The target was a bacterial protein annotated as the putative toxin of a toxin-antitoxin system, a member of the PIN family. Its binding site was a largely helical surface of leucines, valines and other nonpolar residues, bordered by arginines and glutamates.

Target sequence: MSADRPKIRAVFDCMVFLQGAARRESPAGACLLLVELEAVELYLSKEIIAEVRDVLTRPRVKQKFPALTEQLVDRFLAVLEKRAVLIPNVPRVFTYERDLKDEPYINLAIAAGASYLVSRDSDILDLRTPSRPDCDRLRNCAPRLQIVDPVAFLVELRRSEQSRY

Starting minibinder, 81 residues: DKSKLDLIYNFAQRLLTLLKRQRKKNDEEILYWAEAFFELMMDIFEILKGDGDEEENKKMPKLFKKIKKELKKWKKELEEQ

The two are predicted to dock like this:
Amino acid sequence: MSADRPKIRAVFDCMVFLQGAARRESPAGACLLLVELEAVELYLSKEIIAEVRDVLTRPRVKQKFPALTEQLVDRFLAVLEKRAVLIPNVPRVFTYERDLKDEPYINLAIAAGASYLVSRDSDILDLRTPSRPDCDRLRNCAPRLQIVDPVAFLVELRRSEQSRY
Amino acid sequence: DKSKLDLIYNFAQRLLTLLKRQRKKNDEEILYWAEAFFELMMDIFEILKGDGDEEENKKMPKLFKKIKKELKKWKKELEEQ
């Protein structure tokens, strides 16, 4: 009996979506391409979709990135929703009072059984630090979850493919 | 899937342009992630190439060769610093 290798399951934080939508030739843009190519299985929740839409349509974001028109944002999100797996009911099992806005991404990663949470946010990345109490609590909820920035994600996927021999 | 091959081709063209445009800045981070991502694109192309037409399948290896050449130039220049 042979076991199929599981797909790489990932959750991206909001800034990965913003950076990737705004600048396709970037580490975040590369991560999004891997989702479109179905090399990465991206998970979403309704709460996260709503936040990404809100952020991408903010006046200051449109001012900084004029190419992010309403039409481009709609198309971008439609592509993501077509490729991603929607988890309809994400339990709040992890609390992160220091940064409440990041809890939905963390809890989605737990619910999805994700291998990776991809983020450049310092509060999320701090969850990697072994001496911190929040890191210990997260490891109890999701012992195999790796928190990486977009560059580290790409490098890890490359190494995983090379060892697949 | 021809649409996935189009996505790879378009991104690879943009990556080549980025590499040529940014080379003088000698940014090690760009080299690091671009090399990792380029290898992933090549692997995905090999899985998908049977789905594309003959012309598309011939254009992609030529583009990959250009990207590989540009990455070698980047590595050589960064080593000389």
């Amino acid at each position: 009996m042979s076991a199929d290798r599981p797909k790489i399951r990932a959750v991206f934080d909001c800034m990965v979506f913003l950076q990737g939508a705004a600048r396709r030739e970037s580490p975040a843009g590369a991560c999004l391409l891997l989702v479109e190519l179905e090399a990465v299985e991206l998970y979403l929740s309704k709460e996260i979709i709503a936040e990404v839409r809100d952020v991408l349509t903010r006046p200051r974001v449109k001012q900084k990135f004029p190419a992010l028109t309403e039409q481009l944002v709609d198309r971008f999100l439609a592509v993501l929703e077509k490729r991603a797996v929607l988890i309809p009911n994400v339990p709040r099992v992890f609390t992160y009072e220091r940064d409440l806005k990041d809890e939905p991404y963390i809890n989605l990663a737990i619910a999805a059984g994700a291998s990776y949470l991809v983020s450049r946010d310092s509060d999320i990345l701090d969850l990697r630090t072994p001496s911190r109490p929040d890191c210990d609590r997260l490891r109890n909820c999701a012992p195999r979850l790796q928190i990486v920035d977009p560059v580290a994600f790409l490098v890890e996927l490359r190494r995983s493919e090379q060892s697949r021999y | 899937d021809k649409s996935k091959l189009d996505l790879i081709y378009n991104f690879a063209q943009r990556l080549l342009t980025l590499l040529k445009r940014q080379r003088k800045k000698n940014d090690e981070e760009i080299l690091y992630w671009a090399e990792a991502f380029f290898e992933l694109m090549m692997d995905i192309f090999e899985i998908l190439k049977g789905d594309g037409d003959e012309e598309e399948n011939k254009k992609m290896p030529k583009l990959f060769k250009k990207i590989k050449k540009e990455l070698k130039k980047w590595k050589k220049e960064l080593e000389e610093q």

The binder met this site with its first two helices. Each candidate carried one mutation of the template, meaning the best design up to that point. Nothing was measured at the bench: all structures and outcomes were computed predictions.

## Candidate 1: L18V

L18V, in the binder's first helix, was disfavored by the calculation. Leucine had rested against target E25, and valine did the same, so the contacts offered no clear explanation. The starting design remained the template.

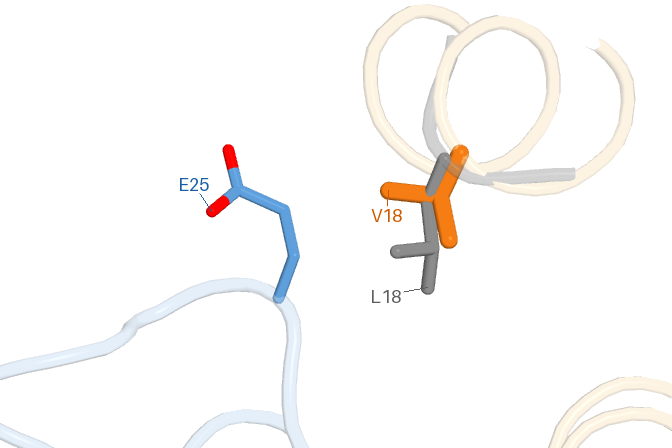
L18V beside target E25, with the old side chain in gray, the new one in orange and the target residue in blue. In every panel, a dashed line is a polar contact in that particular model; only those that persist from model to model count as bonds in the text.

## Candidate 2: L40G

With L40G, in the second helix, predicted affinity decreased sharply. The leucine had lain against target L157 and R158, and without it the model could not place the binder reliably. Glycine probably both emptied a hydrophobic contact and loosened the helix.

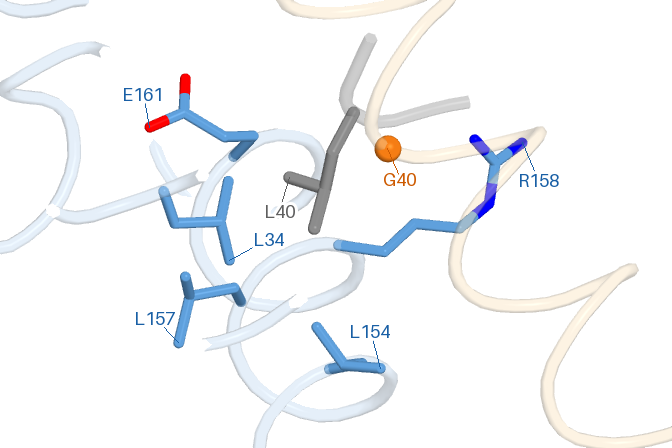
L40G with target L34, L154, L157, R158 and E161.

## Candidate 3: L40Y

Predicted binding was reduced by L40Y. Tyrosine kept the contact with target L157 and reached L34 and E161, but gave up R158. Its ring may have supplied some of leucine's nonpolar surface while fitting the space less well.

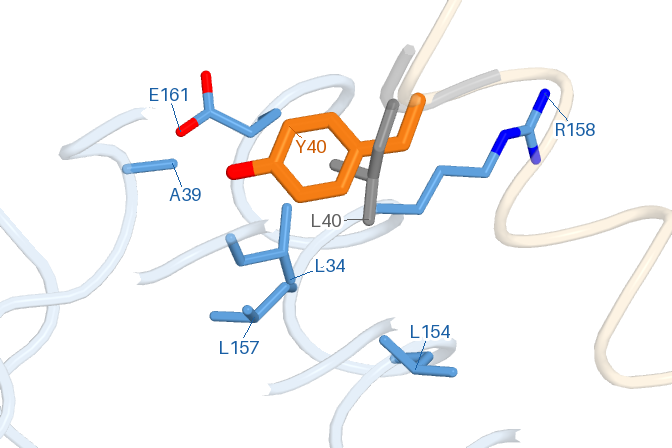
L40Y among target L34, A39, L154, L157, R158 and E161.

## Candidate 4: A36G

A36G, one turn earlier in the second helix, was computed to be unfavorable. Alanine had sat against target V155, whereas glycine only grazed R158. Binder D43 gained a salt bridge to R158, but binder F11 and L40 lost touch with target R24 and L157, respectively. The methyl group probably helped both to seat and to stiffen the helix.

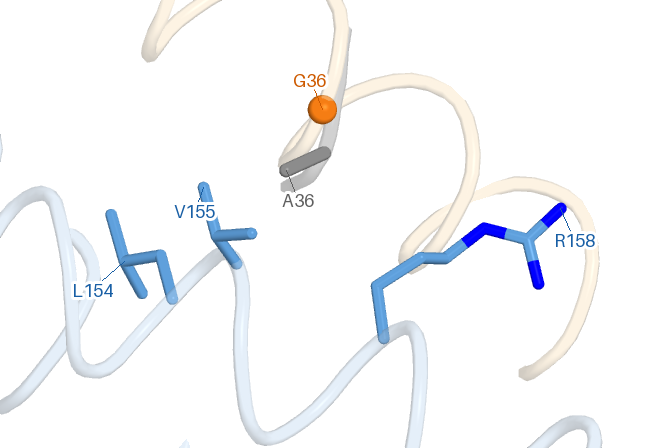
A36G facing target L154, V155 and R158.

## Candidate 5: I44S

I44S left predicted binding essentially unchanged. This second-helix isoleucine had leaned on target L37, which serine scarcely reached, and binder L7 also lost its contact with L37. These interactions seemed to contribute little. The template kept I44.

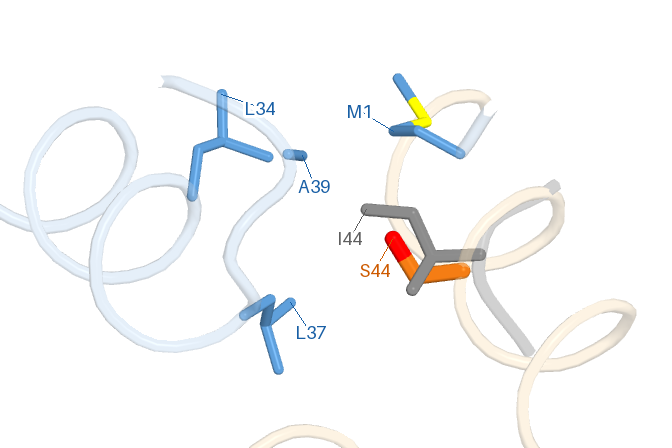
I44S near target M1, L34, L37 and A39.

## Candidate 6: I8P

The I8P candidate was far less likely to bind, by the model. Isoleucine had met target L37 from the first helix, and with proline no dependable arrangement of the complex emerged. Proline lacks a backbone amide hydrogen and may have distorted the helix as well as removing the isoleucine's contact.

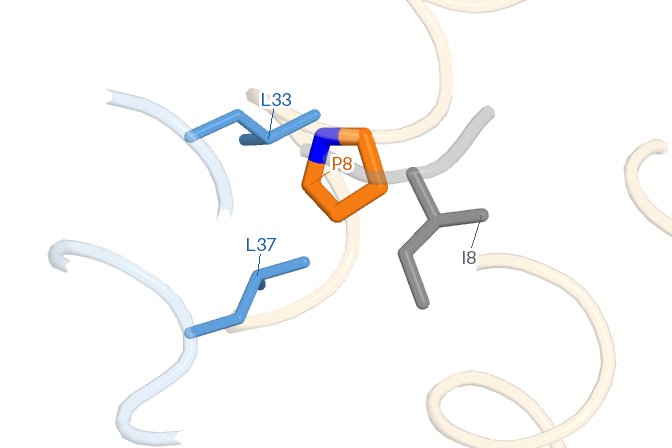
I8P opposite target L33 and L37.

## Candidate 7: I47R

Predicted affinity increased with I47R, late in the second helix. Isoleucine had made no lasting contact with the target. Arginine formed a salt bridge with target E161 and lay against R5 despite their like charges, while binder F11 lost target R24. A polar side chain plausibly suited this charged edge better than a hydrophobic one. This candidate became the template.

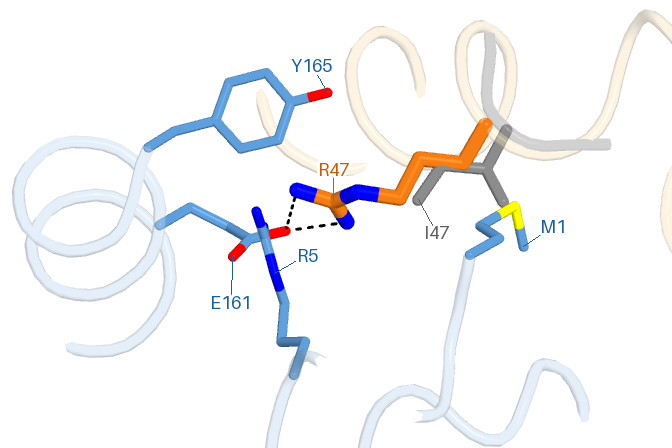
I47R with target M1, R5, E161 and Y165.

## Candidate 8: L40Q

L40Q was strongly disfavored by the calculation. In the new template, leucine touched target L154, L157 and R158, and glutamine retained only L157. Together with the glycine and tyrosine results, this suggested that position 40 needed a nonpolar side chain of about leucine's size.

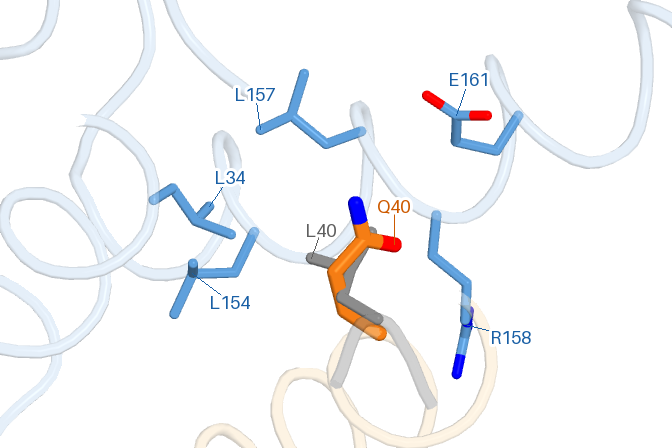
L40Q amid target L34, L154, L157, R158 and E161.

## Candidate 9: K4E

The charge reversal K4E, at the start of the first helix, reduced predicted binding. Lysine had touched target L37 and formed a salt bridge with E38. Glutamate still reached L37 but set a negative charge beside E38, probably turning an attraction into a repulsion.

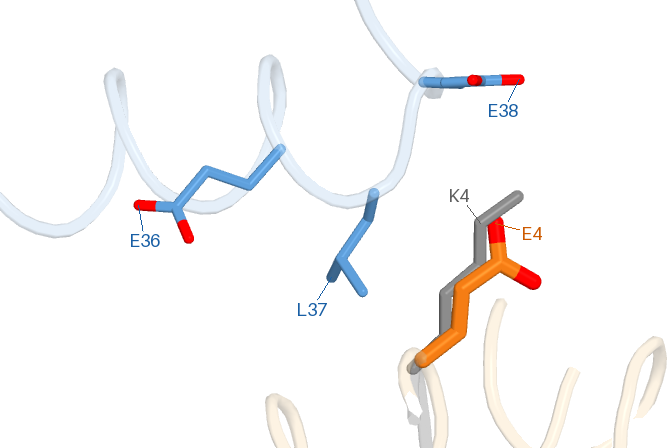
K4E next to target E36, L37 and E38.

## Candidate 10: P61E

P61E, in the third helix, was computed to be favorable. Neither residue made a persistent contact with the target, so the interface did not account for the gain. Replacing a proline within a helix may have steadied the binder's own fold. The mutation joined I47R in the template.

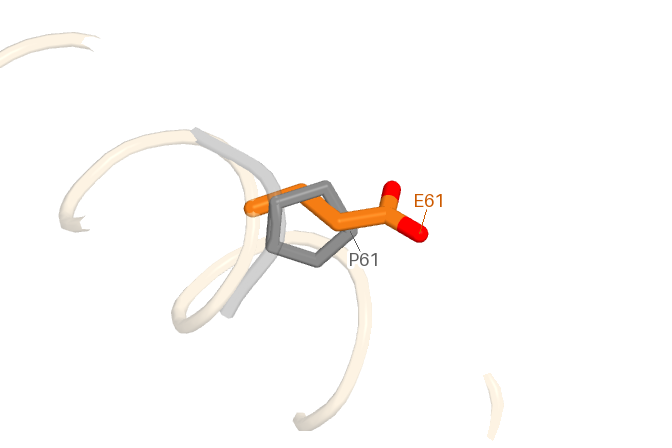
P61E, with no target residue near enough to be drawn.

## Candidate 11: R47M

R47M made the design less likely to bind, by the model. Methionine exchanged arginine's contact with target R5 and salt bridge to E161 for a contact with target M1. Like the original isoleucine, it was a nonpolar residue in charged surroundings, which may have been the drawback.

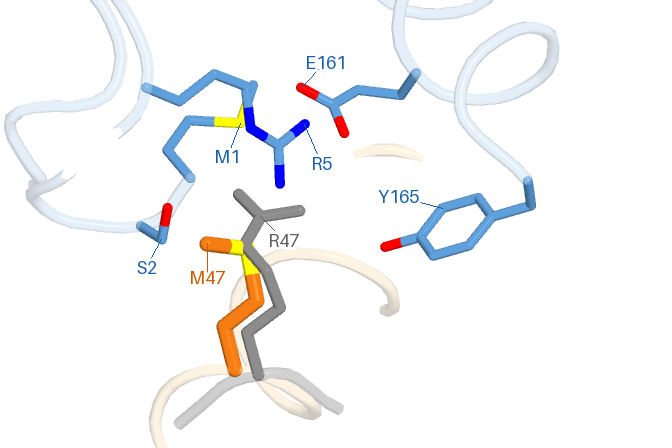
R47M near target M1, S2, R5, E161 and Y165.

## Candidate 12: I8F

Predicted affinity decreased greatly with I8F. Phenylalanine touched target L37 as isoleucine had, but binder L7 lost L37 and binder W33 lost target L154. Losses on both helices suggested that the larger ring had shifted the binder on the site.

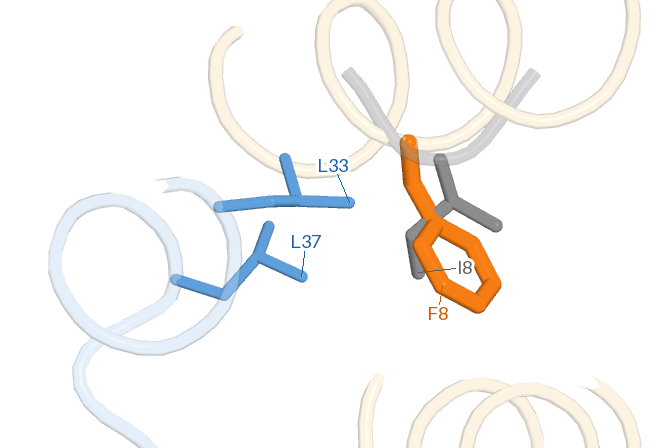
I8F beside target L33 and L37.

## Candidate 13: F11I

F11I, in the first helix, was computed to be highly unfavorable. The ring had spanned target R24, G29, A30 and L33, of which isoleucine reached only L33. Binder F37 also lost target L34 and L154, and new contacts from binder L7 to target L33 and binder I44 to target A39 did not compensate. A broad aromatic face appeared to matter here.

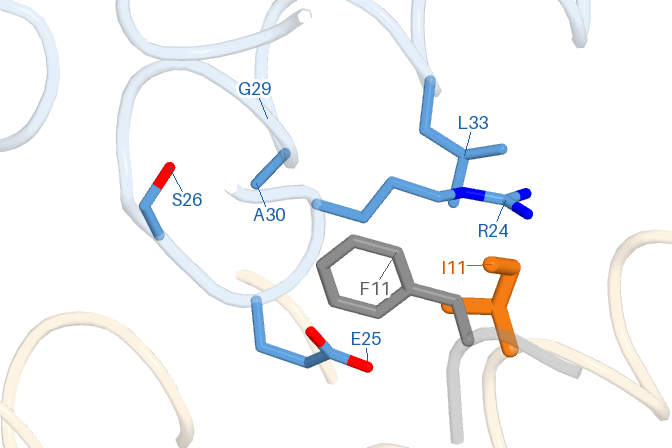
F11I with target R24, E25, S26, G29, A30 and L33.

## Candidate 14: R47Q

With R47Q, predicted binding stayed about the same. Glutamine gave up arginine's interactions with target R5 and E161 and touched M1, just as methionine had. Contacts alone therefore did not separate the two replacements, and polarity seemed more important than the salt bridge itself. The template kept R47.

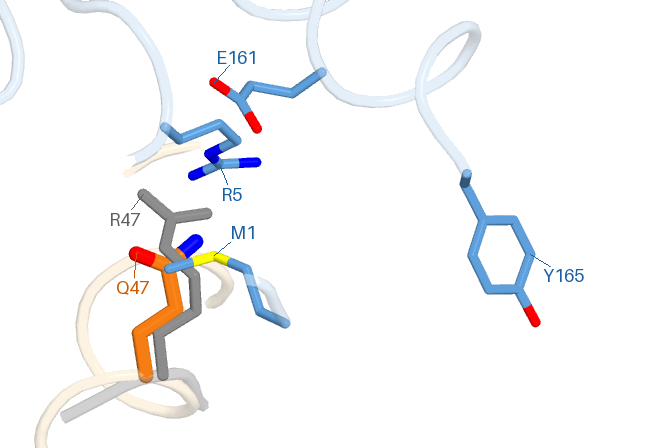
R47Q alongside target M1, R5, E161 and Y165.

## Candidate 15: F37I

F37I, in the middle of the second helix, was strongly favored by the calculation. Isoleucine kept phenylalanine's contacts with target A30, L33 and L34 but not L154. Elsewhere, binder L40 gained target L34, binder L7 gained target E36, and binder E35 formed a salt bridge with target R158, while binder Y32 left target V151 and V155. The smaller side chain may have let the helices settle into a better fit. The mutation was carried forward.

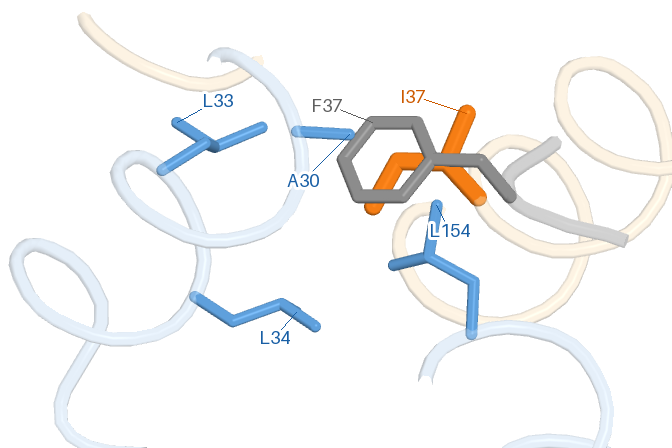
F37I facing target A30, L33, L34 and L154.

## The final design

The best design overall was F37I/I47R/P61E. Its predicted binding was greatly improved over the start, and its interface was modelled with confidence.

Final sequence: DKSKLDLIYNFAQRLLTLLKRQRKKNDEEILYWAEAIFELMMDIFERLKGDGDEEENKKMEKLFKKIKKELKKWKKELEEQ

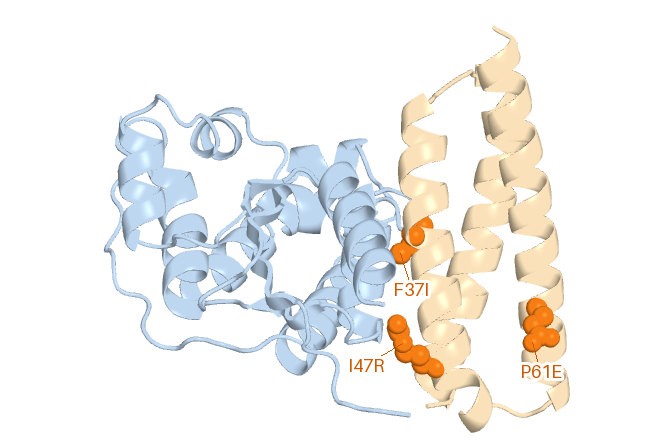
The final complex, with the target in pale blue, the binder in pale orange and the side chains changed by F37I/I47R/P61E as orange spheres.

## What the target asked of a binder

The predictions favored a hydrophobic center with closely matched side-chain sizes. On the binder's first helix, that meant isoleucine at position 8 against target L37 and an aromatic ring at 11 over target A30 and L33. On the second, it meant alanine rather than glycine at 36, isoleucine rather than phenylalanine at 37, and leucine at 40 against target L34, L157 and R158. Binder W33 also lay across much of the site, although it was never varied.

Toward the edges, the calculation preferred lysine at binder position 4, opposite target E38, and a long polar residue, arginine or glutamine, at 47. Leucine fared better than valine at 18, while 44 tolerated serine. The features to avoid, by the model, were proline or glycine at the helical positions tested, even away from the interface, a bulky ring at 8 or 37, a polar group at 40, a nonpolar residue at 47, and a negative charge facing target E38.